Biochemist: The target is an ArsR family transcriptional regulator from Spirochaetota, possibly just one domain of it: MNQATCCPDSLIESYAERLKVCGHPVRLKILCLIEKENACVSELWQCLQQSQPVISQHLAVLKNKGIVSSAVDGNRRIYSISDDFVKAIIKSFPHQV

The starting design is an 86-residue minibinder: MSADELWDRLEDLTILLFTEGEYMSEEEKRAVLEEAKALTRGLIARSSGGERKWNEHVLEFLDMAIANLGKSMEQVAREFKAYLAQ

Backbone model:
Amino acid sequence: MNQATCCPDSLIESYAERLKVCGHPVRLKILCLIEKENACVSELWQCLQQSQPVISQHLAVLKNKGIVSSAVDGNRRIYSISDDFVKAIIKSFPHQV
Amino acid sequence: MSADELWDRLEDLTILLFTEGEYMSEEEKRAVLEEAKALTRGLIARSSGGERKWNEHVLEFLDMAIANLGKSMEQVAREFKAYLAQ
């Protein structure tokens, strides 16, 4: 097996981009709340000391990059992590204290 | 439009505003912001409790953005955070 087969540059760049996007502290906390608490937007707002447009912008970035998806459940918008690599990373974090 | 479609379109417009807004003319930016307001009003009509309050604050933000077309969306968001803290 050669280096190109084991670790193609295109695959490394894809994972690097996902890590870079998730590396923002607010986005990382959003991901933790989504994965561990099944949070909707109003719950995120209450837990994060950020304004609605900042939270909306971070969620939109995460969705645009394919890291999260969302659906309406009753009168709430529920987000979930749709990227298996990112989900594995978040699951490795200690439970929220 | 269903609530899901309203949310999806509003998220699309949010990305557009924050990534491309600085390259838009003021006319283009106003048009996108007005569409976002219409979607937000639709969500307010369909929501209650904390979700409704969230959507009402989004509508206030969009009004501030329309009043400040010359500022970046990031600048308006910082000013909105300060406004809410009053």

How does it sit?

Structural biologist: The structures are predicted, and every binding outcome is computed from them rather than measured. On binder helix 1, D4, D8 and E11 pair with the target's basic K63 and R77. On helix 3, E51 hydrogen-bonds to target S42, while W54 nestles among target V41, W45, Q52 and I55. Binder F61, with A77 and F80 from helix 4, gathers around target P53.

Biochemist: What does D4→V/E51→H do?

Structural biologist: It is predicted to weaken binding. Binder D4 had a salt bridge to target R77, and E51 bonded to both the side chain and backbone of target S42. The variant cannot be placed reliably, so blaming the loss of these acids is an inference.

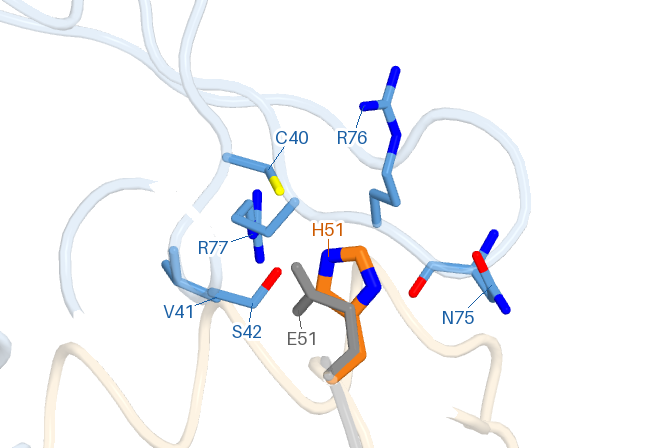
E51→H overlaid on the earlier pose, with the old side chain gray, the new one orange, and target residues including S42 and R76 blue. Dashes in these pictures mark polar contacts in a single prediction; the text counts only contacts that most of the models share.

Biochemist: And W7→F/E11→H, both on helix 1?

Structural biologist: Predicted binding weakens, with no dependable pose. Binder W7 lay against target V41 and R77, while E11 engaged target K63 and Y79. Either the smaller ring or the missing charge could be responsible.

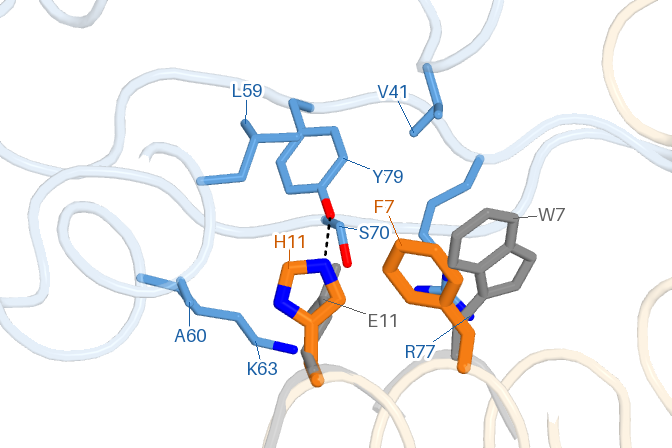
W7→F/E11→H near target V41, K63, R77 and Y79.

Biochemist: What about D8→P?

Structural biologist: That is expected to weaken binding. It removes an acid bridging target K63 and R77, and proline, lacking a backbone amide hydrogen, may also distort helix 1. How this design docks is uncertain.

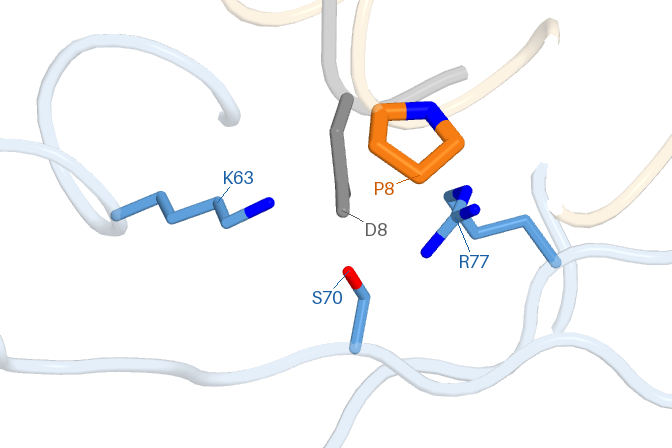
D8→P beside target K63, S70 and R77.

Biochemist: How does D8→Q/W54→Q fare?

Structural biologist: Modelled binding is weaker, so the start remains the running best. No trustworthy pose emerges, but glutamine offers neither D8's charge toward target K63 and R77 nor W54's broad ring against target V41 and W45.

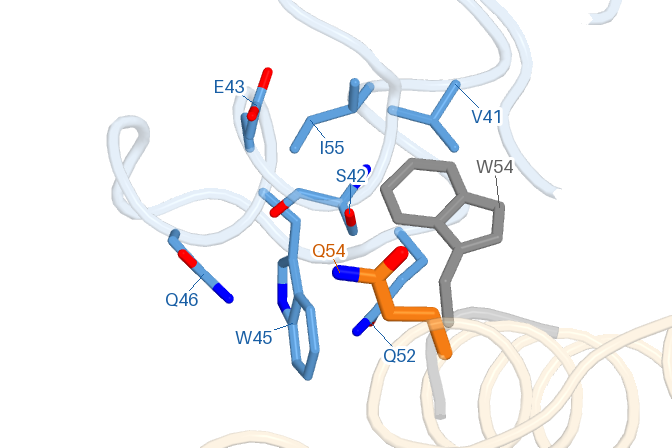
W54→Q overlaid on the earlier pose, among target V41, W45, Q52 and I55.

Biochemist: What happens with I15→Y?

Structural biologist: It is predicted to strengthen binding greatly, and becomes the running best. On helix 1, isoleucine touched target A60 and N64. Tyrosine keeps both, reaches V61 and hydrogen-bonds to N64. A ring with a polar tip seems to suit this partly greasy, partly polar stretch of target helix, even though binder D8 and E11 give up salt bridges.

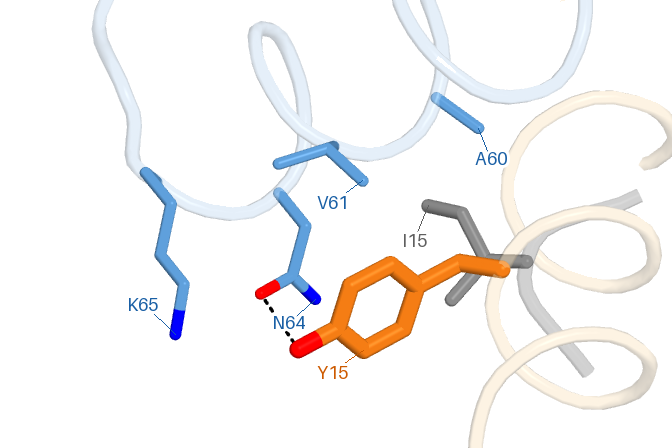
I15→Y against target A60, V61, N64 and K65.

Biochemist: With Y15 in place, what about D4→E/A77→T?

Structural biologist: Predicted binding is about the same, and neither is kept. The longer E4 only grazes target V72 and R77, losing aspartate's bonds to them, while T77 meets target P53 as alanine did. Those D4 bonds appear dispensable here.

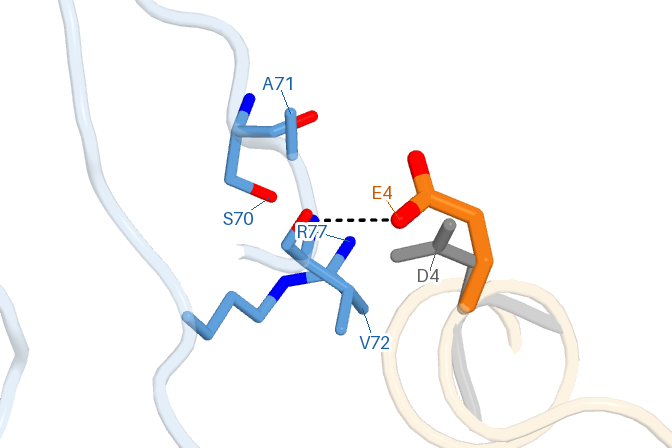
D4→E near target S70, A71, V72 and R77.

Biochemist: And A3→I, near the start of helix 1?

Structural biologist: It leaves computed binding essentially level, so A3 stays. Isoleucine leans on target V72, replacing a backbone hydrogen bond to target R77. Binder D8 and E11 gain salt bridges while W7 loses contacts, and these may cancel out.

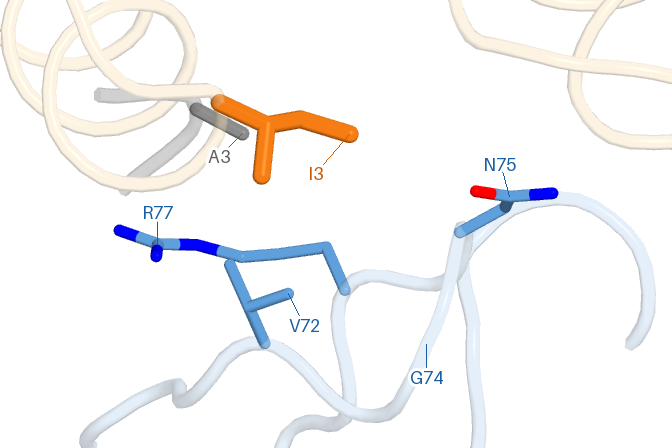
A3→I beside target V72 and R77.

Biochemist: What comes of Y15→R/E74→Y?

Structural biologist: Binding is predicted to weaken sharply. Binder R15 touches only target N64, without the hydrogen bond or the contact with A60 and V61. On helix 4, Y74 gains a hydrogen bond to target Q57, but the whole binder shifts. Losing the Y15 ring is a plausible cause, though not an isolated one.

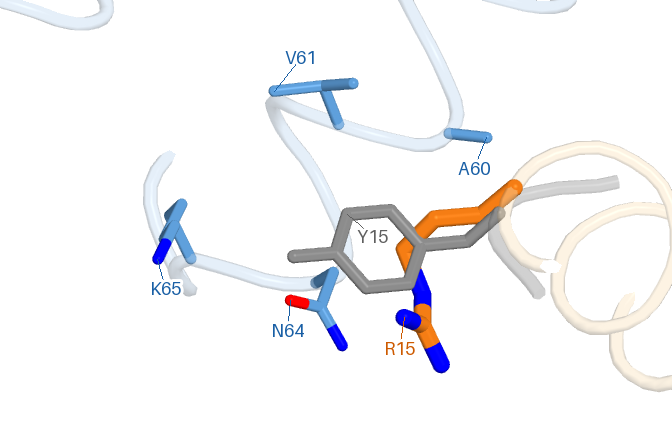
Y15→R near target A60, V61, N64 and K65.

Biochemist: How about E51→Y/W54→I, on helix 3?

Structural biologist: Expected binding falls steeply, and no convincing pose remains. The pair removes both the carboxylate that bonded to target S42 and the ring lodged by target W45, perhaps undoing neighbouring anchors together.

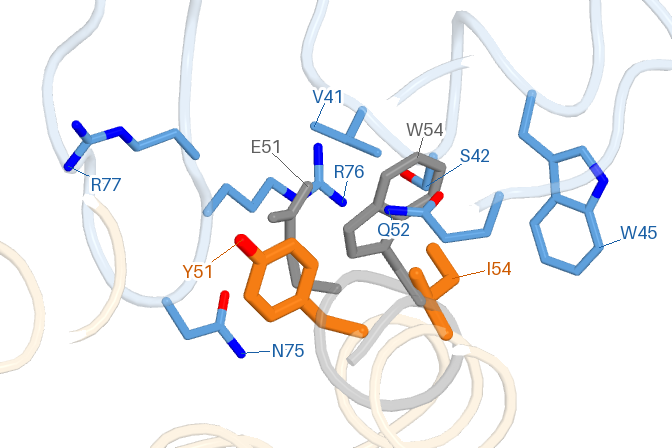
E51→Y/W54→I with target V41, S42, W45 and R76.

Biochemist: And K53→L/V58→M, on the same helix?

Structural biologist: Together they are predicted to strengthen binding, and both join Y15 in the running best. Their partners are unchanged: L53 rests on target W45, and M58 on target Q52. Leucine may offer the indole a better nonpolar surface, and flexible methionine may fit more closely. Binder W54 also now reaches target L59. Neither mutation can take sole credit.

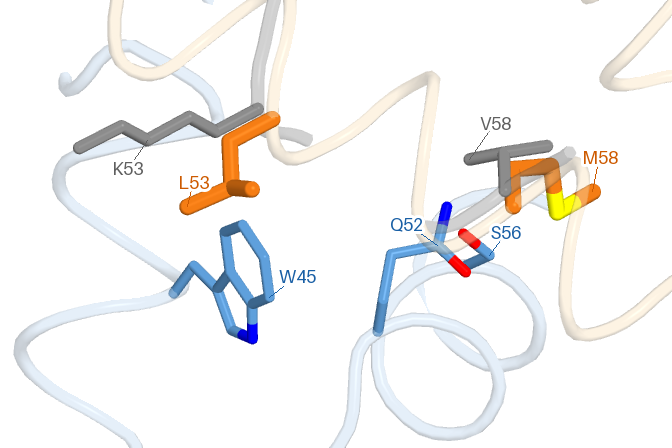
K53→L/V58→M near target W45, Q52 and S56.

Biochemist: What does E11→G/F61→L do?

Structural biologist: It weakens predicted binding severely, leaving the docking unresolved. Glycine cannot replace E11's hydrogen bond to target Y79 and may loosen the helix. Leucine lacks the aromatic face that F61 laid on target P53, often a favorable pairing with proline.

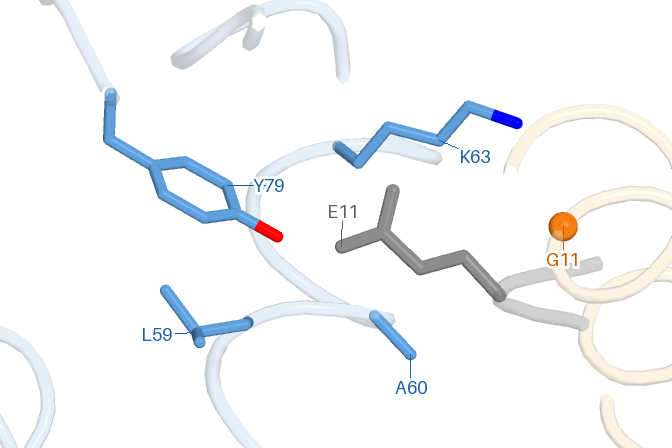
E11→G overlaid on the earlier pose, near target L59, A60, K63 and Y79.

Biochemist: What about T14→V/E51→K?

Structural biologist: Much weaker binding is predicted. On helix 1, binder residue 14 moves from target A60 to S56. K51 bonds to the backbone of target N75, giving up glutamate's contacts with R76 and R77. A positive charge beside those target arginines is probably unfavorable, although valine may contribute.

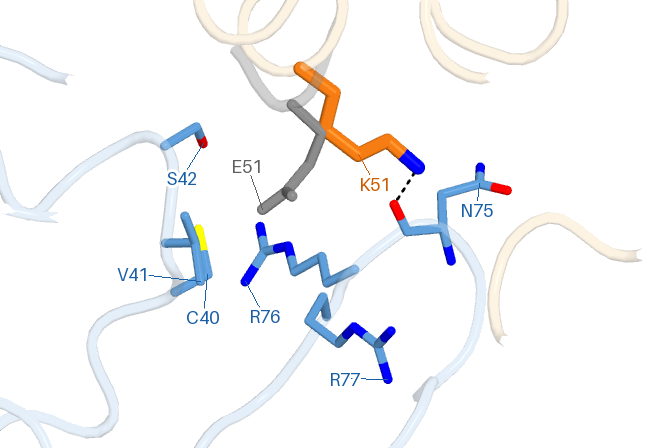
E51→K among target S42, N75, R76 and R77.

Biochemist: And Y15→F/W54→F?

Structural biologist: This design is predicted to weaken binding. F15 still covers target A60, V61 and N64 but has no hydroxyl to bond with N64. F54 keeps most of tryptophan's neighbours but loses target S56 and L59. A bare phenyl ring apparently falls short at one or both sites.

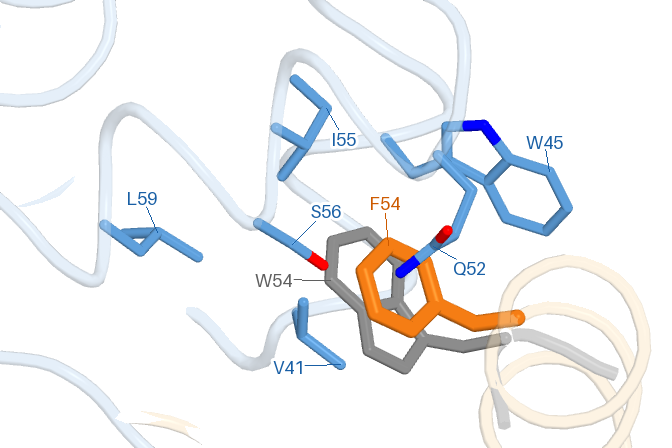
W54→F among target V41, W45, Q52, I55, S56 and L59.

Biochemist: How does A3→I/W54→Y compare?

Structural biologist: Modelled binding strengthens, and both mutations enter the running best. Y54 retains target V41, W45, Q52 and I55 and, though it loses L59, adds a hydrogen bond to the target's S56 backbone. I3 meets target V72, and binder D8 and E11 regain salt bridges. Since A3→I alone changed little earlier, tyrosine is the likelier contributor, but it is not tested separately.

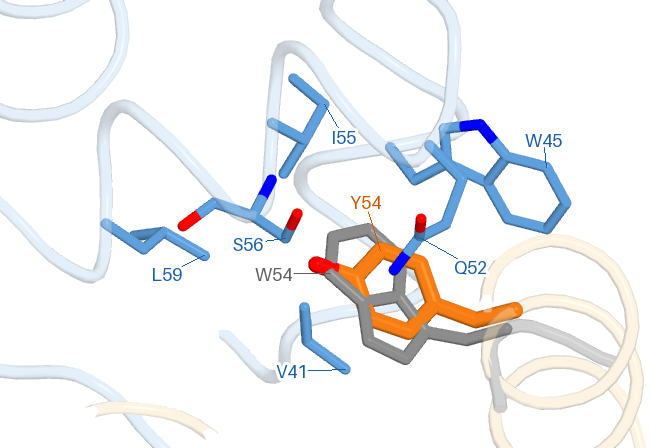
W54→Y with target V41, W45, Q52, I55 and S56.

Biochemist: What follows from M58→N?

Structural biologist: Predicted binding hardly moves, so M58 stays. Asparagine keeps the contact with target Q52 and adds a hydrogen bond to it, which may only repay the cost of shedding water.

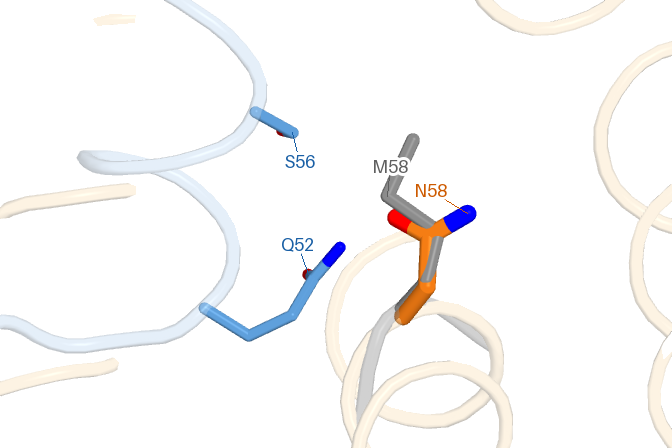
M58→N beside target Q52 and S56.

Biochemist: And F18→Y/S48→T?

Structural biologist: No real change in binding is expected, and neither is carried forward. On helix 1, either ring lies against target Q57. In the binder loop, T48 loses serine's hydrogen bond to target N75, suggesting that bond matters little.

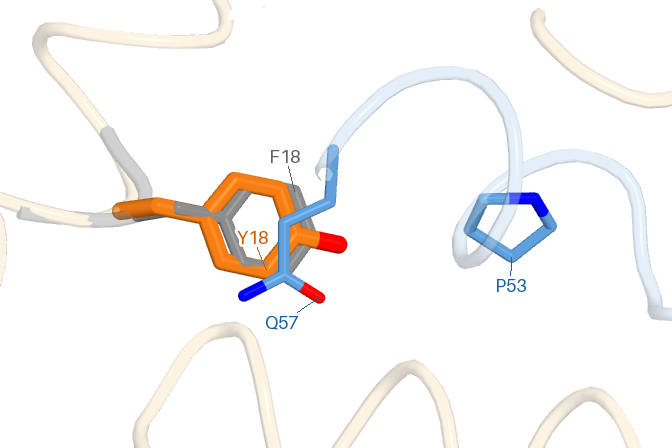
F18→Y near target P53 and Q57.

Biochemist: What does D8→Q do by itself?

Structural biologist: It is predicted to weaken binding. Glutamine hydrogen-bonds to target K63, whereas aspartate formed salt bridges with both K63 and R77. As a single mutation, it supports the idea that this basic patch prefers a negative charge to mere polarity.

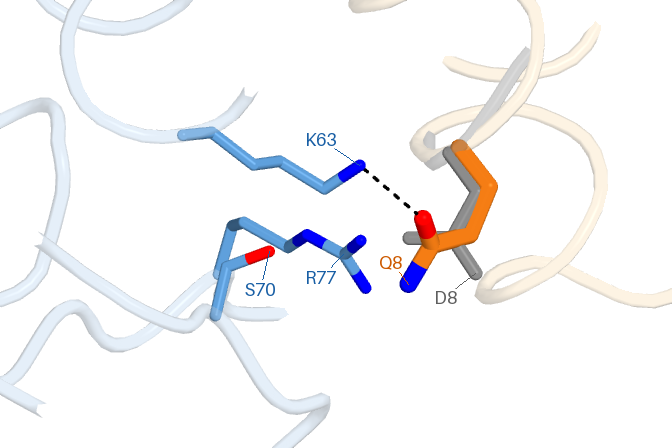
D8→Q near target K63, S70 and R77.

Biochemist: How about Y15→N/F80→Y?

Structural biologist: Computed binding drops a long way. The short N15 reaches only target A60, forfeiting V61 and the hydrogen bonds that Y15 makes to target N64 and K65 in the running best. On helix 4, Y80 slips off target P53. Both losses could matter.

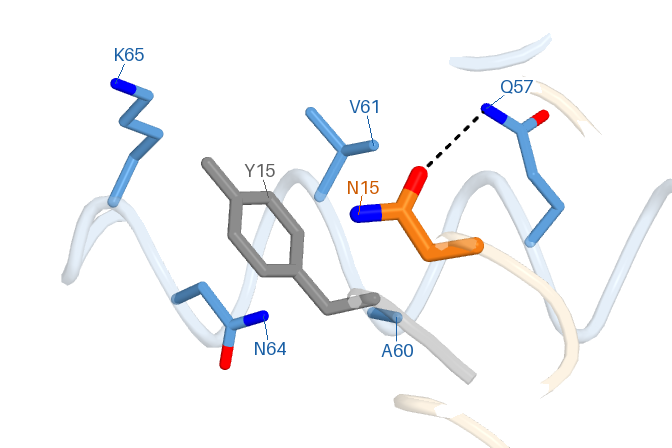
Y15→N facing target A60, V61, N64 and K65.

Biochemist: And T14→F/E51→Y?

Structural biologist: That pair is predicted to weaken binding greatly. F14 trades target A60 for P53, while Y51 spreads across the target's C40 and R76 region and bonds to the V41 and R77 backbones. These plentiful contacts do not explain the result. The missing charge may count, as may the lost bonds from binder Y15 to target K65 and from Y54 to the target's S56 backbone.

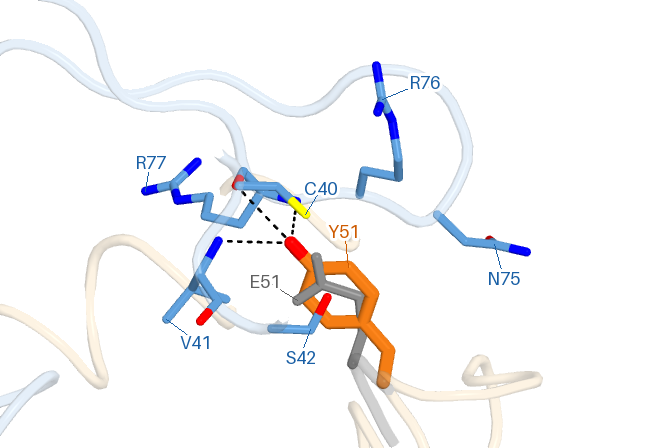
E51→Y among target C40, V41, S42, R76 and R77.

Biochemist: Which design comes out best overall?

Structural biologist: The one carrying A3→I/I15→Y/K53→L/W54→Y/V58→M. Its interface is confidently modelled, and it is predicted to bind far more strongly than the start.

Its sequence is: MSIDELWDRLEDLTYLLFTEGEYMSEEEKRAVLEEAKALTRGLIARSSGGERLYNEHMLEFLDMAIANLGKSMEQVAREFKAYLAQ

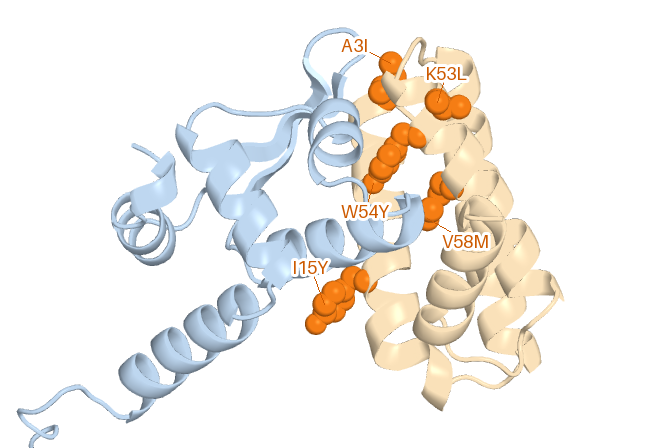
The whole final complex, with the target pale blue, the binder pale orange and side chains that differ from the start as orange spheres.

Biochemist: So what does this target want from a binder?

Structural biologist: The predictions most clearly favor tyrosine at binder position 15, covering target A60 and V61 while bonding to N64 and K65. They favor acids at 8 and 11, facing target K63 and R77, and at 51, near target S42 and R76. Position 54 seems to want tyrosine or tryptophan against target V41, W45, Q52 and I55, supported by binder L53 and M58. They also favor keeping binder W7 against target R77, and F61 and F80 around target P53. Only at 8 and 15 do single mutations back these preferences; the rest come from pairs.

Binder positions 3, 18, 48, 58 and 77 tolerate some variation, and 4 accepts either acid. The predictions argue against removing the interface acids, putting proline or glycine in helix 1, or replacing the aromatic anchors with non-aromatic side chains.